# Nanobody design against bacterial adenylylsulfate kinase

Target, adenylylsulfate kinase: MLLILGGLPGSGKTTIAKALARRLAAAHIRIDSIEQALLHSGETEKVETAGYAIAWAVAADCLRAGATVIADSVNPIALTRDAWRAVAADTGRRALEIEVVCSDPAEHRRRVETRTADIPGHVQPVWAEVVGREYEPWTSADLVIDTASTTIDAAVNEIVARLQD

Starting nanobody, numbered sequentially along the chain: QVQLQESGGGLVQAGGSLRLSCAASGSISNFLGMGWYRQAPGKQRELLASILYDGRKSYADSVKDRFTISRDNAKNTVYLQINSLKPEDTAVYYCNSISIAYSIDVREYWGQGTQVTVSS

This is the structural model for those sequences.
Amino acid sequence: MLLILGGLPGSGKTTIAKALARRLAAAHIRIDSIEQALLHSGETEKVETAGYAIAWAVAADCLRAGATVIADSVNPIALTRDAWRAVAADTGRRALEIEVVCSDPAEHRRRVETRTADIPGHVQPVWAEVVGREYEPWTSADLVIDTASTTIDAAVNEIVARLQD
Amino acid sequence: QVQLQESGGGLVQAGGSLRLSCAASGSISNFLGMGWYRQAPGKQRELLASILYDGRKSYADSVKDRFTISRDNAKNTVYLQINSLKPEDTAVYYCNSISIAYSIDVREYWGQGTQVTVSS
């Protein structure tokens, strides 16, 4: 089973992903962690698509081994979302697409401006960068979780209930 | 910074063929995908074909029987074979690439284009 999460920074996506991974004993594949490891290694000064490409490869291996995978990335455009669906299809596994949003702009801004990095060396974006990012409407999402009106526990419960359909 | 350079255009008779090339200044394996577009005078740019990081290909319906995209990672080059050319295929042909820097920063790179002219 592949759980494809997406959403802008500060939406609550990674908080949900962490709680969901604990609930399901799932592999949490977080693109930010992959990218920071690449940068810290000194093998590259820049990260282009490598974070996504590595995540897709590792997820496919985990799915073939029978693990549930939580794919934790922004997923800003259809191409990255299509690539995650292809990972599930190529491994013969079911996918669930979950968009995480924070519909209250003031609360979203507050979260972006007040959060601290949990990955060493990770530079968090400022609000202007978050609102200026290309982010296509996610018309293929199976669920939209709005953390402005839903707690983390309630969001996880809703996602787990959808897996049992 | 990535540079893309198209080549292989020119004047060709209707029914003819050309092979367009798009050479990248860096490794194309770092891109999410690469694509070919065309733009005729007074028209919007049209996506013709794309190839994803894993080699998966997609074509516009108008060209899928006549055009073939491929790539050579060792040469950092993407190709478009364009067959059975019609005067309506006359356009500037552009290569592009898409990557995602730092998980969220969508970056799009474009070549300067190569002219294809199909005479009747």
């Amino acid at each position: 089973m592949l759980l494809i999460l997406g959403g802008l920074p500060g939406s609550g996506k990674t908080t949900i992903a962490k709680a969901l991974a604990r609930r399901l004993a799932a592999a949490h594949i977080r693109i930010d962690s992959i990218e920071q490891a690449l940068l810290h290694s000194g093998e590259t000064e820049k990260v282009e698509t490598a974070g996504y490409a590595i995540a897709w490869a590792v997820a496919a291996d985990c799915l073939r081994a029978g693990a549930t995978v939580i794919a934790d990335s922004v997923n800003p455009i259809a191409l990255t979302r299509d690539a995650w669906r292809a990972v599930a299809a190529d491994t013969g596994r079911r996918a669930l697409e979950i968009e995480v949003v924070c519909s209250d702009p003031a609360e979203h801004r507050r979260r972006v401006e007040t959060r601290t990095a949990d990955i060493p060396g990770h530079v968090q974006p400022v609000w202007a960068e978050v609102v200026g990012r290309e982010y296509e409407p996610w018309t293929s999402a199976d669920l939209v979780i709005d953390t402005a009106s839903t707690t983390i526990d309630a969001a996880v419960n809703e996602i787990v209930a959808r897996l049992q359909d | 910074q990535v540079q893309l350079q198209e080549s292989g255009g020119g004047l060709v008779q209707a029914g003819g063929s050309l092979r367009l090339s798009c050479a990248a200044s860096g490794s194309i394996s770092n891109f999410l995908g690469m694509g070919w577009y065309r733009q005729a005078p007074g028209k919007q740019r049209e996506l013709l074909a794309s190839i994803l990081y894993d080699g998966r290909k997609s074509y516009a319906d108008s060209v899928k029987d006549r055009f073939t995209i491929s790539r050579d990672n060792a040469k950092n080059t993407v190709y478009l074979q364009i067959n059975s050319l019609k005067p309506e295929d006359t356009a500037v042909y552009y290569c592009n690439s898409i990557s995602i820097a730092y998980s969220i920063d969508v970056r799009e790179y474009w070549g300067q284009g190569t002219q294809v002219t199909v005479s009747s």

All structures and effects on binding here are computed, so they are plausible estimates rather than measurements.

## Variant 1

The L52->A + Y53->Q + S103->F substitutions sharply reduce predicted affinity. In the starting design, our first reference, CDR2 residue L52 grazes target L79, and Y53 rests against target W56. In CDR3, S103 hydrogen-bonds to target D32, E35 and Y52. The variant has no reliable pose, so we cannot tell which change does the damage.

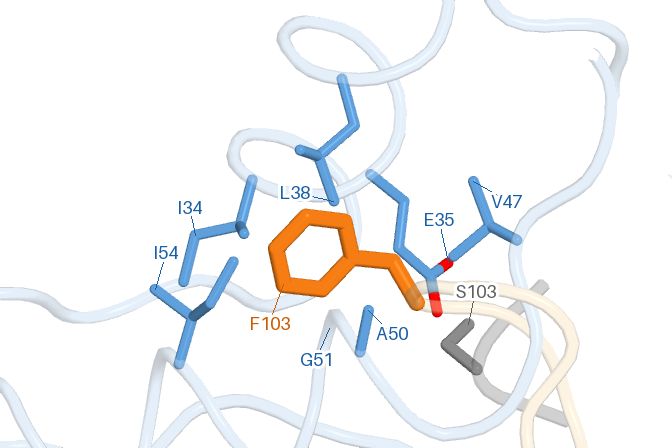
S103->F on the reference pose near target E35, L38 and V47, with the old side chain gray, the new one orange and target residues blue. Dashes in these pictures mark polar contacts in a single prediction; the description keeps to bonds found in a majority of the models.

## Variant 2

With L52->R + Y102->W + S103->L, predicted engagement fades badly. Binder Y102 normally lies against target L39 and V47. The changes enlarge two adjacent CDR3 residues and add a charge to CDR2, but no dependable structure shows the consequences.

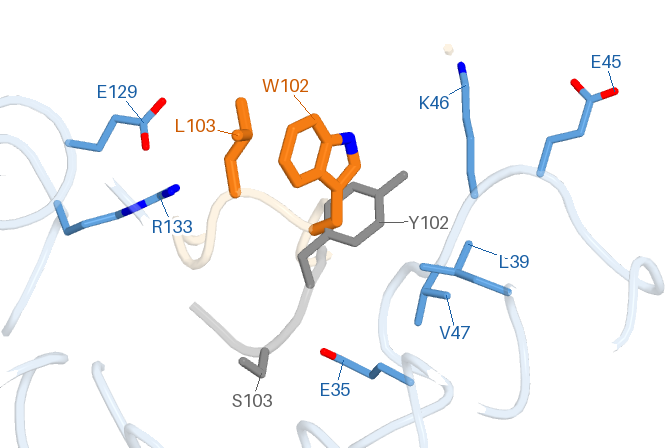
S103->L and Y102->W on the reference pose, near target E35, L39 and V47.

## Variant 3

Modelled binding after Y102->W + I104->V is far worse than that of the reference. Binder I104 contacts target P9, V74 and R133. Valine may underfill that site, or tryptophan may fit poorly beside target L39; the pose is too uncertain to decide.

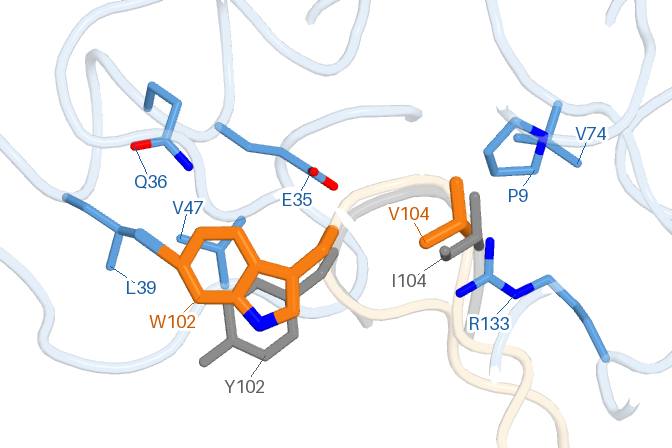
Y102->W and I104->V with target P9, L39, V47, V74 and R133.

## Variant 4

Introduce R56->S + S103->G + V106->A and you get a steep decline in predicted binding. The changes remove the charge pairing binder R56 with target D90, the hydroxyl of binder S103, and much of the valine that meets target P76, I77 and E134. These losses plausibly add up, although no credible pose emerges.

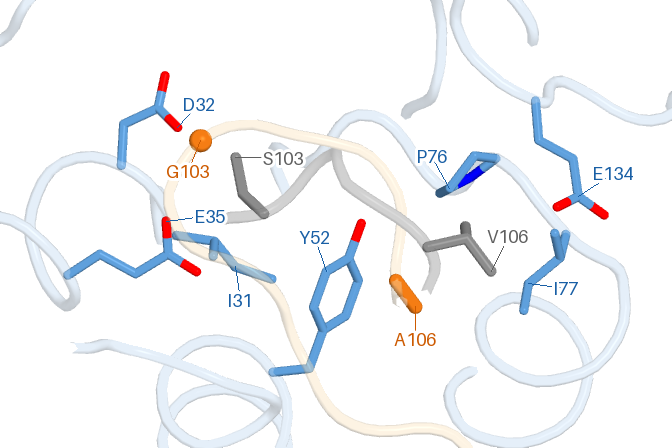
S103->G and V106->A on the reference pose, near target D32, E35, P76 and I77.

## Variant 5

Engagement by the F31->G + S99->G + I100->L variant is predicted to wane greatly. In the reference, F31 brushes target T49, S99 hydrogen-bonds to target E48, and I100 nestles among target Y52, P76, I77 and T80. Two new glycines may loosen CDR1 and CDR3, but the variant cannot be placed reliably.

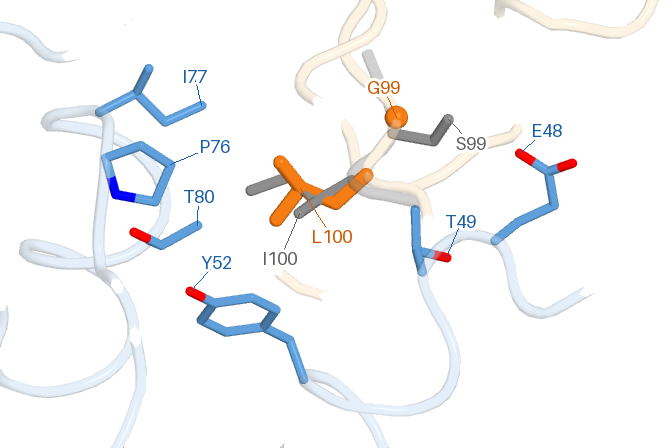
I100->L and S99->G with target E48, T49, Y52 and P76.

## Variant 6

The N30->R + I104->L substitutions enhance predicted affinity. Binder position 30, in CDR1, still hydrogen-bonds to target T49 but loses the backbone-to-backbone link. Leucine meets target P9, V74 and R133 just as isoleucine does, so the contacts do not explain the gain. Both changes enter the reference.

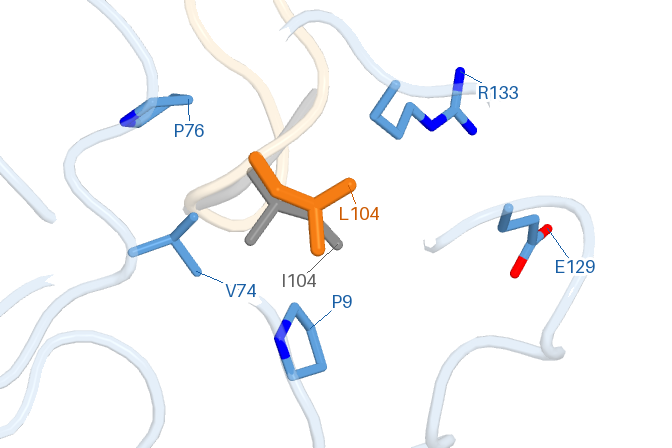
I104->L with target P9, V74 and R133.

## Variant 7

The G33->V variant's engagement is expected to intensify. Glycine at this CDR1 position makes no lasting contact, whereas valine reaches target W56 and L79. The pose shifts: binder framework residue L47 gains target A78, L79 and D82, while binder R30 and L32 lose their hydrogen bonds to target T49.

This single change earns the credit, probably by covering a hydrophobic patch with a compact nonpolar side chain. It is carried forward.

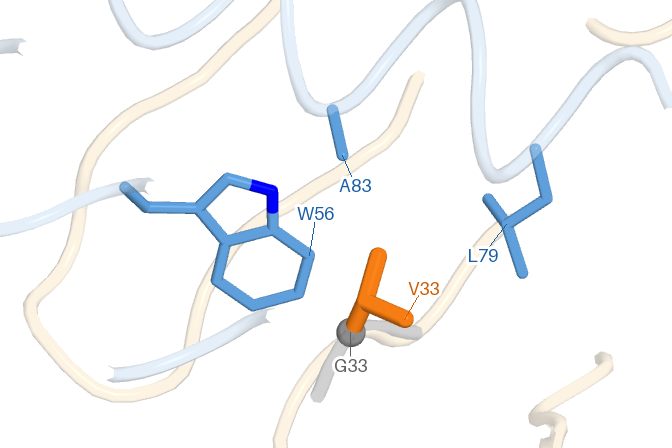
G33->V with target W56, L79 and A83, the old binder laid onto the new pose.

## Variant 8

Computed binding after L32->E + I98->T + Y102->M is far worse than that of the reference. Binder E32 sits near target E48, where repulsion is plausible. In CDR3, the smaller, polar T98 gives up target I77 and L79, and M102 touches target V74 instead of E35 and L39. The pose also moves, separating binder V33 from target W56.

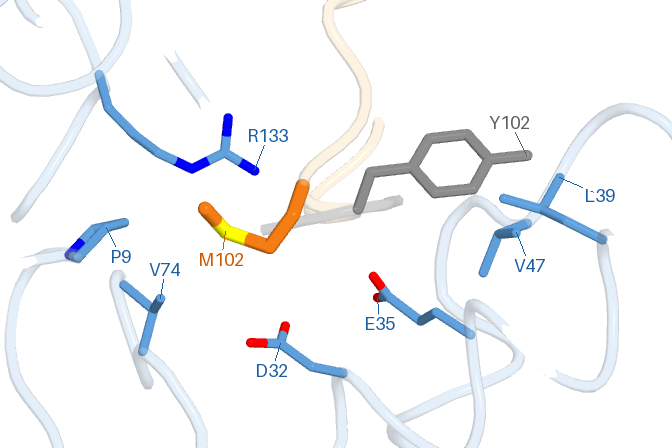
Y102->M with target E35, L39, V47 and V74.

## Variant 9

Introduce G35->N and predicted binding declines. Binder G35 only skims target L79, and asparagine finds no stable partner. The binder shifts, regaining some CDR1 contacts but pulling V33 off target W56 and L47 off target A78 and L79. The reference pose may need a very small residue here.

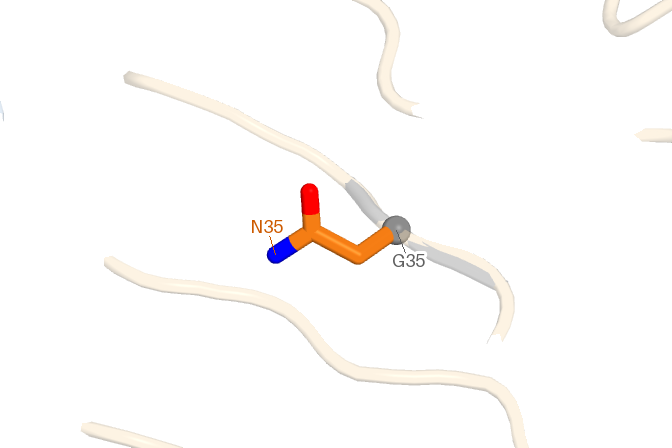
G35->N, the old binder laid onto the new pose, with no target residue close enough to draw.

## Variant 10

Modelled engagement by the R30->H + S50->R + L52->F variant wanes sharply. Binder H30 hydrogen-bonds to target T49, but R50 loses serine's hydrogen bond to target D82 and forms no salt bridge in return. Binder F52 leaves target W56, A83 and A86 for L79. The shifted pose suggests that the larger CDR2 side chains do not fit against these helices.

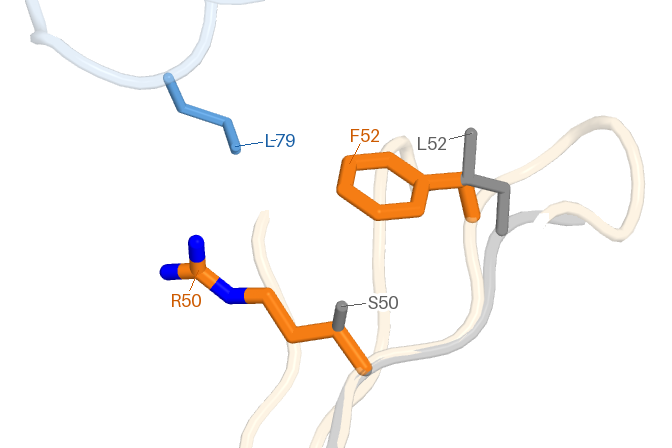
L52->F and S50->R with target L79, the old binder laid onto the new pose.

## Variant 11

The R30->N + K57->T + S58->T substitutions reduce predicted affinity. Binder positions 30 and 57 have little contact before or after. The clearest loss is in CDR2, where T58 lacks serine's hydrogen bond to target D82 and its contact with target R85. Threonine's branching may misdirect the hydroxyl, though this change is not tested alone.

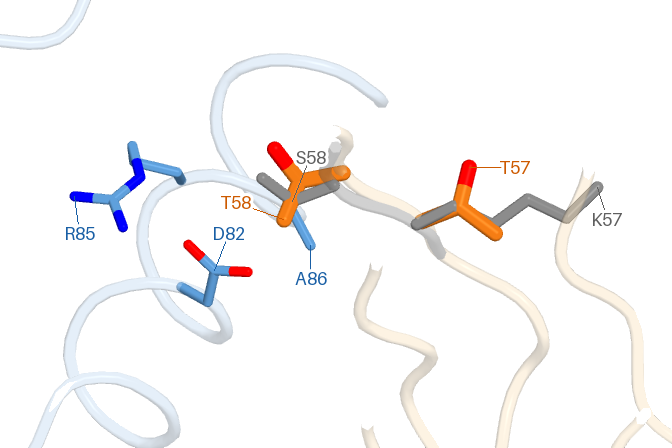
S58->T and K57->T with target D82, R85 and A86.

## Variant 12

With S58->N + I100->M + A101->M, predicted engagement intensifies. Binder N58 keeps the hydrogen bond to target D82 and adds packing against it. In CDR3, M100 largely withdraws, while M101 takes over contact with target Y52, reaches target T80 and pairs its backbone with that of target E48.

These gains apparently outweigh the hydrogen bonds lost by binder S99 and Y102. All three changes join the reference.

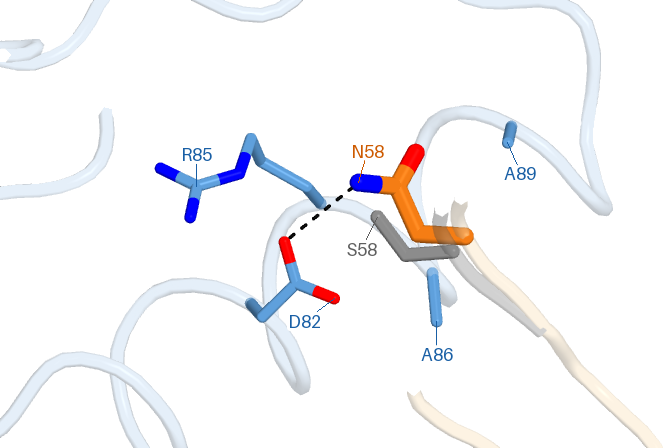
S58->N with target D82, R85, A86 and A89.

## Variant 13

Predicted binding after K57->R + N96->R + S103->Y is better than that of the reference. Binder position 57 stays peripheral. At the base of CDR3, R96 turns a marginal contact into packing on target I77 and L79 plus salt bridges with target E134 and E136. Arginine suits such a site, having a long aliphatic stem and a positive tip.

Binder S103 hardly engages the target by this stage, whereas Y103 lies against target H122 and P125 and makes a backbone hydrogen bond to target E35. Either CDR3 change could drive the gain, and all three changes are kept.

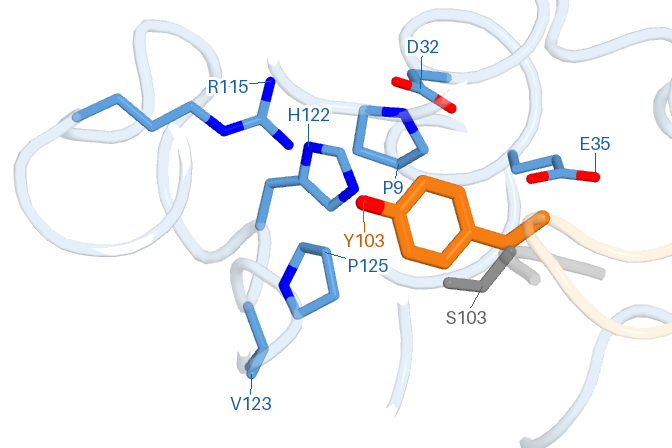
S103->Y with target E35, H122 and P125.

## Variant 14

Introduce L52->N + S99->R + L104->P and the result is a large decline in computed binding. Binder N52 gains a hydrogen bond to the backbone of target A83, and R99 a salt bridge with target E48. However, binder P104 loses target P9, P125 and the backbone hydrogen bond to R133, perhaps because proline constrains the loop and lacks an amide hydrogen. Binder V33 also leaves target W56, and M101 loses its backbone pairing. New polar contacts need not repay such losses.

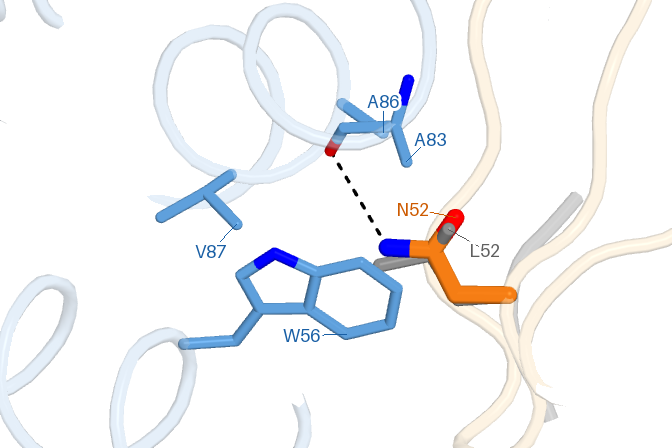
L52->N with target W56, A83, A86 and V87.

## Variant 15

Engagement by the S50->Y + N58->F + V106->A variant is predicted to wane severely. In the reference, S50 and N58 both hydrogen-bond to target D82, and V106 leans on target R133. Aromatic rings probably crowd the polar site around the aspartate, but there is no trustworthy pose to confirm it.

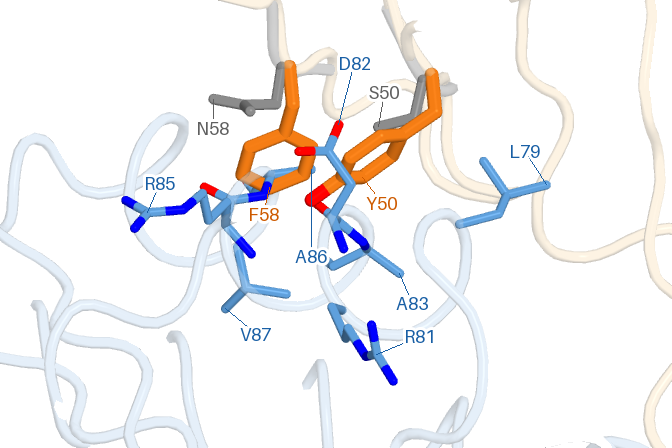
N58->F and S50->Y on the reference pose, near target L79, D82, R85 and A86.

## Variant 16

The V33->A + M101->R + L104->W substitutions greatly reduce predicted affinity. Alanine offers less surface to target W56 and L79, arginine brings charge where methionine meets target Y52 and T80, and tryptophan may overfill the space by target P9 and P125. With no convincing pose, these remain inferences.

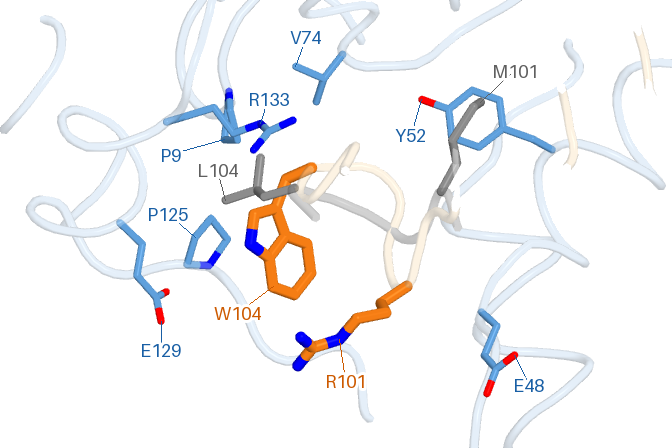
L104->W and M101->R with target P9, E48, Y52, P125 and R133.

## The final design and what the target favors

Variant 13 is the best overall, with a confidently modelled interface and far better predicted binding than the start. It carries N30->R + G33->V + K57->R + S58->N + N96->R + I100->M + A101->M + S103->Y + I104->L.

Final sequence: QVQLQESGGGLVQAGGSLRLSCAASGSISRFLVMGWYRQAPGKQRELLASILYDGRRNYADSVKDRFTISRDNAKNTVYLQINSLKPEDTAVYYCRSISMMYYLDVREYWGQGTQVTVSS

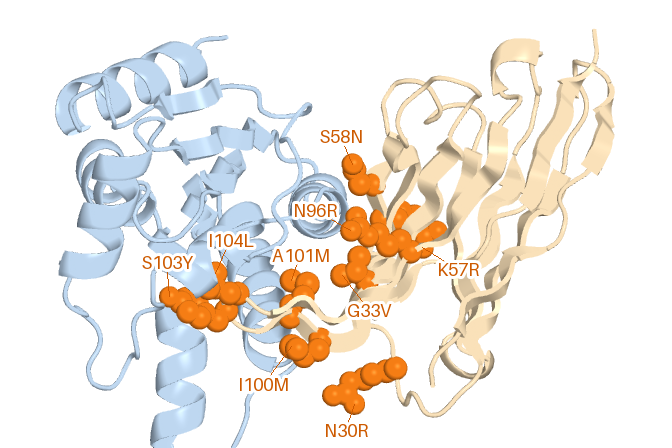
The final complex, with the target pale blue, the binder pale orange and side chains that differ from the start as orange spheres.

The predictions favor moderately sized aliphatic residues over target W56, I77, L79 and A83, supplied by binder V33, L47, L52 and I98. Of all the retained changes, only valine at 33 shows its benefit in isolation. Nearby, target D82 is best served by compact hydrogen-bonding residues such as binder S50 and N58.

They also favor arginine where it reaches acidic partners: binder R56 at target D90, and binder R96 at target E134 and E136. Along CDR3, the preferred combination has flexible, nonpolar M101 against target Y52, aromatic Y102 and Y103 against target V47 and H122 respectively, and L104 beside target P9.

What to avoid is less certain, since most changes come in groups. The predictions disfavor asparagine at binder position 35, along with combinations that put bulk at 50 or 58, acid at 32, or proline or tryptophan at 104, or that strip hydrophobic packing from 33, 52 or 98.